# A helical minibinder on a LysR family regulator from Roseovarius

The surface covered by this binder, on a LysR family transcriptional regulator from Roseovarius, was built largely from loops and strands. It presented aromatic and aliphatic side chains, several acidic groups and stretches of exposed backbone.

Target sequence: MSRPDLPPLTWLRAYEAAARHLSFTLAAKELNLTQSAISQHVRSLETWLGHDLFLRRTRALSLTEAGANYLPVVREAFQLLAGGTRALVGGDRGHRLRLNCNMSFAAYWLAPRMGRLRDALPWLQLHVMTATWGPQMEPGNTDFEIWFLRPEEMSADAELLFTESLSPVCAPGFAGDAPDWLRDPLMDCAGVLSGWHSWAEAAGRPLAPGQRVELMSTYVISLSAALNGQGLAMGQGFMTRALQATSALMEPWPDQRLPLSEVYFMIPPPRHAETPASRAFADWLRAEVAAETQTA

Starting binder, 73 residues: DPERLNRLFYEIKEMFFQIRRKYFELRRRRRERGDDDEDDEEDAEIKREIQNMKRELNRLFQEYQELQQRMMQ

Here is the predicted structure of the unmutated complex.
């Protein structure tokens, strides 16, 4: 099997740095080379390719059309090599994964499965970060992400995990086993557009004008209150299923589930930042979601 | 005022959703530029918008809580 013809990587690196800075001097500083070495590497690359990549004007450096078109390919290739090198050399970095995800997913889907995750991937060092609002942009790192958004707002790199529905839940025995959403205390989550008003409308008994609804930022708070007999909360199936199986919660109106427009999806790191940890975790997620669907 | 309470309820939910959209906009912009790039002027403006929206959300929550308490009396 023949190897593809490539120009020397030192020439490509000089070109990429010079293109990013639009300056041979700044590229030289970054790469710890002389300006003349950068210039020589770029000229050698241009000769090898048979195309000029830069326009060298008085007091200005800019890219030719060829230089602008070639740059994305070179940049992606170096990002892929850098990612693979970090995974290989860094050992423990290839075993580490930062997960940035929705708090309710972490609390109610991932946490109950931590034992199975440890059994399947005993070498994985998972660091879970949660946020209420959305991705916290950390410089220099590409996290594995799991979020809850409407499909039309998903990026092209997102992969569907599962869909969900809303249904009220409460503690067993709440309101003497006769809960009534037009009478009893209601708790809702601000992070989901649908809630008590839309659920009650769909159920055919809308809330009264000005009916009190306690509004909380996360399901963790509202479901904890419902577990303690403080009222009716909205839940999603994955959040409440285990608690219903142990009779810690009940679903008073199981035939009145309201499908959500938002979905749960993952965004693995892009291919150039992919690691053994990120691939294994994505595969584990896919298998766990598939297994849950098959047992339903 | 029952109608005002309901409007505040939905306004809070809509503001929460819009803040989330702004965070995903920043994420999309960073992924398109590459991980090593610094924020540009537009990113800085979006971040300022997020902080302003968070302040407004806190005000809406306070107003909602106060109105609920008055309606309980």

Every structure and every verdict on binding here came from computation, with nothing measured.

The binder's first helix ran from the target's Asp188, His197 and Leu215, past Trp133, Trp147 and Leu149, to an acidic patch at Glu145 and Asp157. A loop led into the second helix, which returned past the target's Trp133 toward Arg212. Each variant was made from, and compared with, the best design so far, called the baseline.

## The patch around the target's His197 and Leu215

The variant F9Y, Y10E, I12D was predicted to be tolerated. The binder's Phe9 had rested against the target's Asp188, His197, Val213 and Leu215, and tyrosine filled the same site while hydrogen bonding to Asp188 and the Trp196 backbone. The binder's Glu10 only grazed His197, where Tyr10 had packed, and Asp12 stayed against Leu215. Gains and losses may have cancelled, and the starting design remained the baseline.

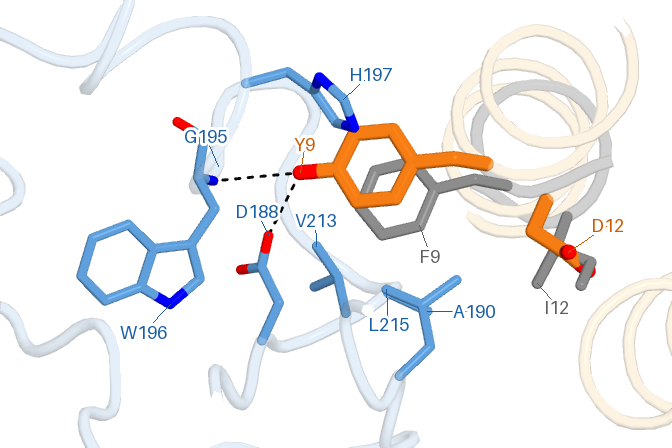
F9Y and I12D near the target's Asp188, Trp196, His197 and Leu215, with old side chains in gray, new ones in orange and target residues in blue. Throughout, dashed lines are the polar contacts of just the one model drawn; some don't hold up in repeat predictions, and the text doesn't count them.

## The tryptophan surface and the neighboring loop

Y23Q, F24N and F61Y together were predicted to be severely damaging. In the baseline, the binder's Tyr23 lay along the target loop from Trp133 to Gln136, Phe24 covered the target's Pro135, Trp147 and Leu149, and Phe61 met the target's Leu215. The variant could not be placed reliably, so its contacts were unknown. Replacing broad rings with small amides plausibly removed needed nonpolar packing, but no single change could be blamed, and none was kept.

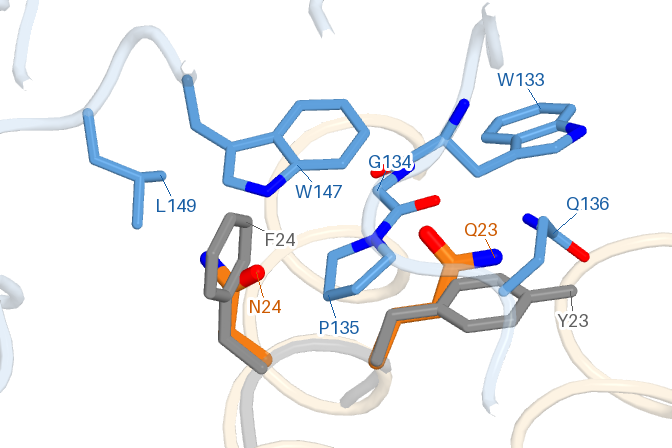
Y23Q and F24N laid onto the baseline's pose, beside the target's Trp133, Pro135, Trp147 and Leu149.

D35W, in the binder's loop, was computed to be neutral. Aspartate had hydrogen bonded to the target's Thr142, whereas tryptophan leaned on the target's Gln79 and made a backbone-to-backbone hydrogen bond with Gly140. The binder's Arg31 also lost its salt bridge to the target's Glu145. This looked like an even trade, and the change was left behind.

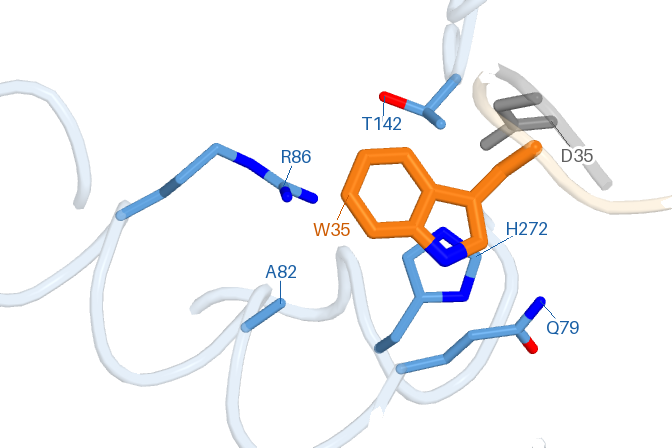
D35W with the target's Gln79, Arg86 and Thr142.

The variant I19Q, F24K, R31S was expected to be a far weaker binder. The binder's Ile19 had touched the target's Trp133, Phe24 had covered the adjoining nonpolar patch, and Arg31 had formed salt bridges with the target's Glu145 and Asp157. No dependable arrangement of the complex emerged, and the variant was dropped. Both failed variants had removed the ring at position 24, which suggested a role for it, although the other changes could also have been responsible.

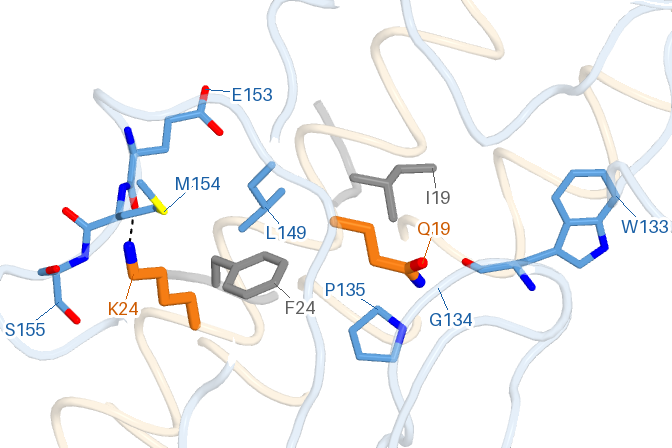
F24K and I19Q near the target's Trp133, Pro135 and Leu149.

## Along the target loop around Gly191

R20Q, midway along the first helix, left predicted binding about the same. Arginine had reached across the target's Trp133 and Leu149 and hydrogen bonded to the Gly191 backbone. The shorter glutamine retained only the Trp133 contact, so the arginine's reach and charge seemed to add little on balance. The baseline stood.

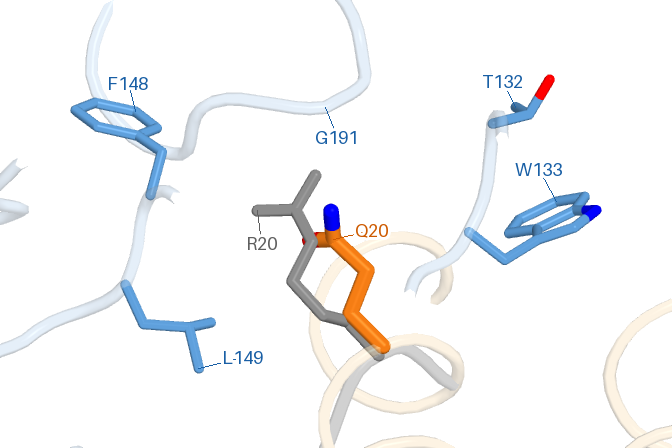
R20Q among the target's Trp133, Leu149 and Gly191.

The combination K13R, E14D, R30D was predicted to diminish binding. The binder's Lys13 had paired with the target's Asp188 while hydrogen bonding to the backbone of Cys189, Val192 and Ser194. Arginine gave up this network and engaged only the target's Leu193. A compact ammonium group probably fitted among those oxygens better than a broad, flat guanidinium of the same charge.

The other changes may have contributed: position 14 lost a faint contact with Leu193, and position 30 exchanged packing on the target's Met137 for a hydrogen bond to the Gly140 backbone. None was carried forward.

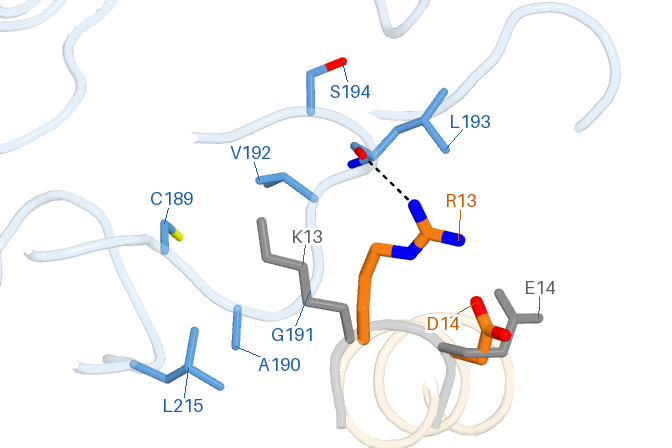
K13R and E14D beside the target segment from Cys189 to Ser194.

## The start of the first helix

P2A was predicted to be tolerated. Alanine sat against the target's Pro209 just as proline had, suggesting that a small nonpolar group sufficed at this edge. The baseline kept its proline.

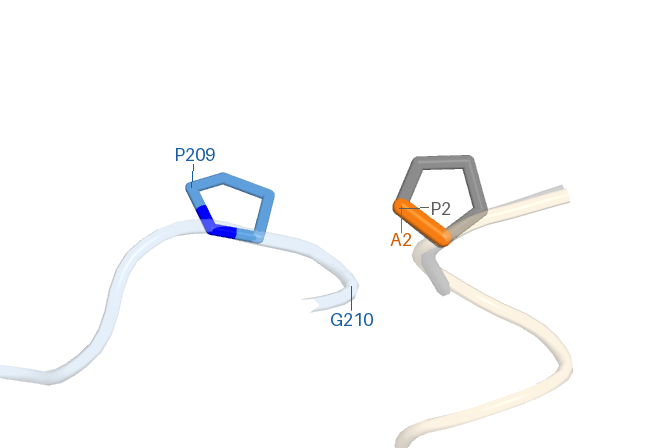
P2A next to the target's Pro209 and Gly210.

With F9I, the computed outcome was essentially unchanged. Isoleucine preserved the packing on the target's His197, Val213 and Leu215 but no longer reached Asp188. His197 also lost contact with the binder's Tyr10 and gained a hydrogen bond with its Asn6. An aromatic ring appeared unnecessary here, though the change was not adopted.

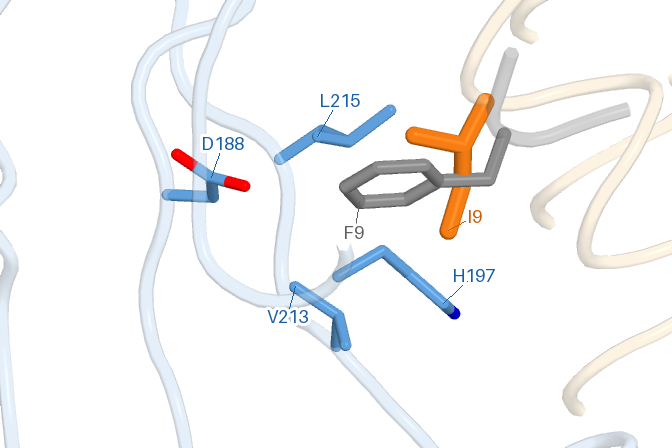
F9I facing the target's Asp188, His197, Val213 and Leu215.

F9A gave neither a better nor a poorer predicted binder, and was set aside. Alanine merely brushed the target's Leu215, abandoning the rest of the phenylalanine's site, while new contacts appeared from the binder's Asp35 and Met71 to the target's Gly140 and Gly210, respectively. Despite looking well packed, Phe9 apparently contributed little that the design depended on.

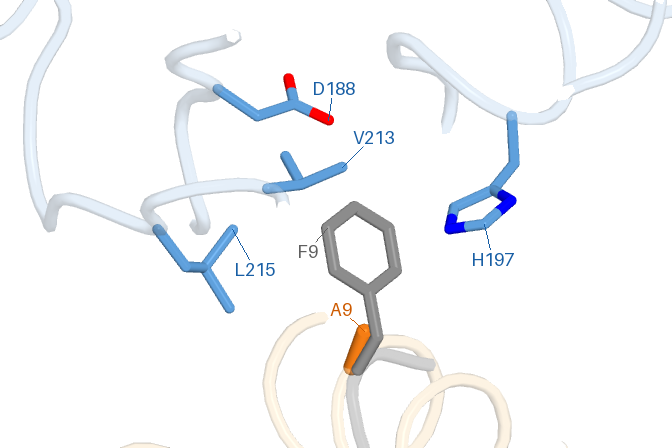
F9A with the target's Asp188, His197, Val213 and Leu215.

## Around the target's Trp147 and Leu149

R20N was computed to be neither favorable nor unfavorable. Asparagine stayed on the target's Trp133 and hydrogen bonded to the backbone of Gly134 in place of Gly191. As with glutamine, a shorter neutral side chain seemed adequate, and the baseline did not change.

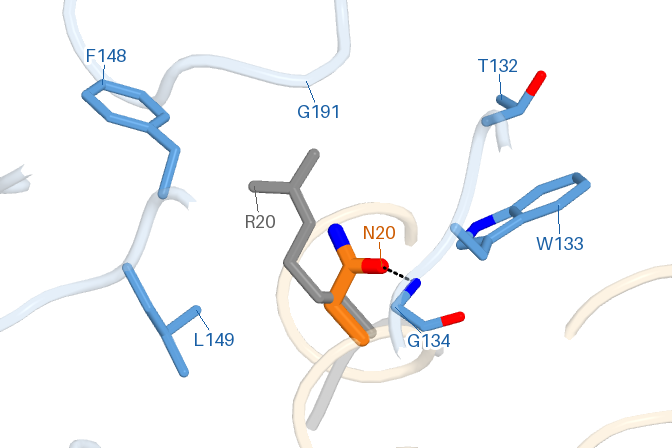
R20N near the target's Trp133, Gly134 and Gly191.

F17Y, R21D and R27L were predicted to be tolerated as a group. The binder's Tyr17 kept phenylalanine's contacts with the target's Arg150 and Leu193, left Glu153 and reached Leu149 and Glu262. Position 21 lost its salt bridge to the target's Glu153, and position 27 lost those to Glu145 and Asp157, although leucine still lay against the target's Pro135 and Met137. Either these ion pairs mattered little or the tyrosine offset their loss. The variant was not retained.

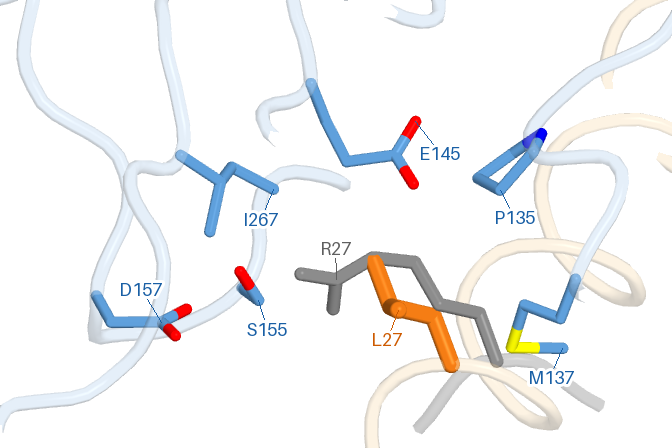
R27L with the target's Pro135, Met137, Glu145 and Asp157.

The variant R20Q, F24H, M72H was predicted to boost binding and became the baseline. The binder's Gln20 made only glancing contacts. His24 kept a flat ring against the target's Trp147 and Leu149, leaving Pro135 and adding a hydrogen bond to the Ser155 backbone. At the end of the second helix, His72 preserved methionine's contact with the target's Arg212 and hydrogen bonded to the Gly210 backbone.

Histidine can pack and hydrogen bond at once, which may have suited both sites. R20Q alone had been neutral, pointing toward the histidines, but neither was tested separately.

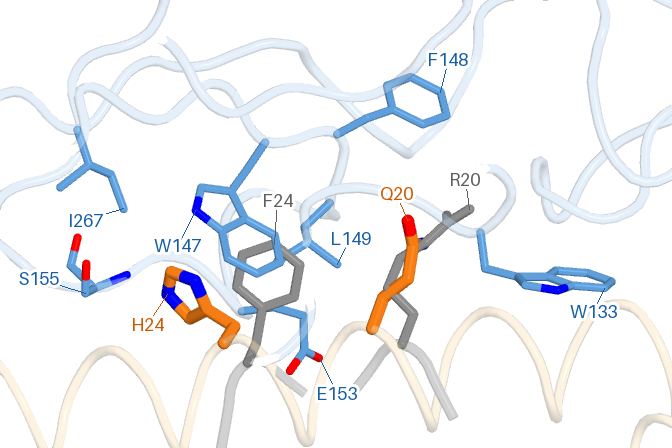
F24H and R20Q beside the target's Trp133, Trp147, Leu149 and Ser155.

## The binder's connecting loop

D37V was computed to be favorable and was carried forward. Neither aspartate nor valine held a steady contact with the target in this comparison, so direct contacts did not explain the result. Elsewhere, the binder's Arg27 gained packing on the target's Trp147, and its Arg30 and Arg31 hydrogen bonded to the target backbone at Met137 and Asp143, while His24 lost its bond to Ser155. Removing a negative charge may have shifted the loop and the adjoining helix end.

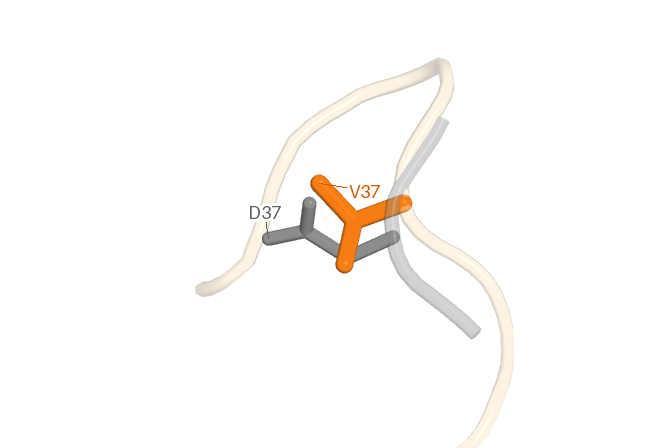
D37V, with no target residue close enough to be drawn.

## The first helix opposite the target's Arg150 and His197

F17Y on its own was predicted to be advantageous and joined the baseline. Tyrosine retained the ring's packing on the target's Leu149, Arg150 and Leu193, adding contact with Glu262 and a hydrogen bond to the Arg150 backbone. The hydroxyl probably supplied a polar interaction at no cost in packing. In the earlier neutral variant, any such benefit may have been masked by R21D and R27L, or may have required the changes adopted since.

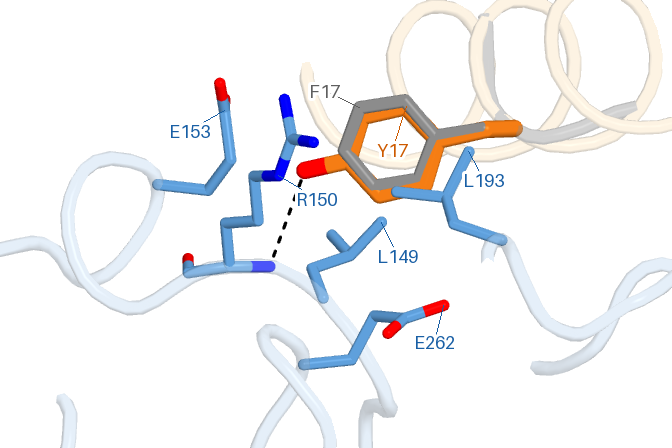
F17Y, with the old binder laid onto the new pose, near the target's Leu149, Arg150, Leu193 and Glu262.

F9H was expected to bind about as well as the baseline. Histidine hydrogen bonded to the target's Asp188 and stayed against His197 and Val213, but lost phenylalanine's contact with Leu215. As in the variant with tyrosine here, a bond to Asp188 brought no evident gain, and the binder kept Phe9.

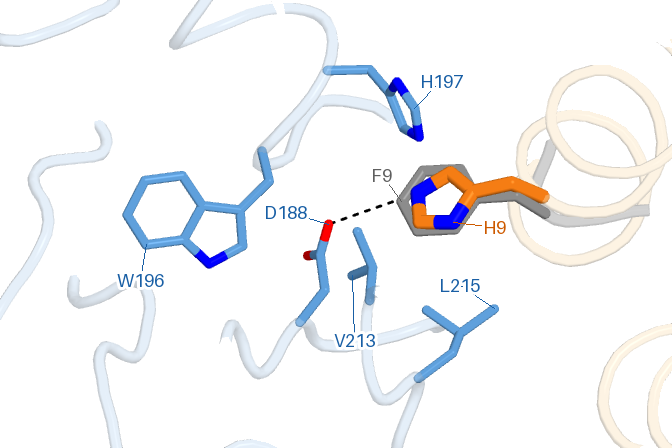
F9H among the target's Asp188, His197, Val213 and Leu215.

## The interface as a whole

The best design carried F17Y, R20Q, F24H, D37V and M72H. It was a far better predicted binder than the starting design, with a confidently modelled interface in which the binder's Val37 now touched the target's Arg20.

Final sequence: DPERLNRLFYEIKEMFYQIQRKYHELRRRRRERGDDVEDDEEDAEIKREIQNMKRELNRLFQEYQELQQRMHQ

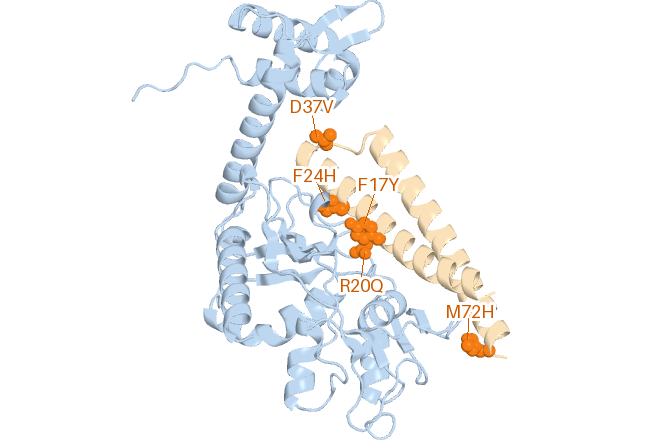
The final complex, with the target in pale blue, the binder in pale orange and side chains that differ from the start as orange spheres.

The predictions favored a binder that covered the target's Trp133, Trp147 and Leu149 with rings and nonpolar groups while offering hydrogen bonds to exposed backbone. On the binder, this meant keeping Ile19, Tyr23 and a ring at position 24, with Lys13 reaching the target's Asp188 and its adjoining loop. Histidine appeared to suit positions 24 and 72. These preferences were inferred from combined changes, whereas tyrosine at 17 and valine in place of aspartate at 37 were each favored in isolation. The binder's Phe16 and Leu57 also lay against Trp133 but were never varied.

Binder positions 2, 9, 20 and 35 accepted every replacement tried, even when contacts were lost. What the predictions disfavored were variants that put small amides or flexible charged groups in place of the packing residues at 19, 23 and 24, and the variant that exchanged Lys13 for arginine, where the charge survived but its network of bonds did not.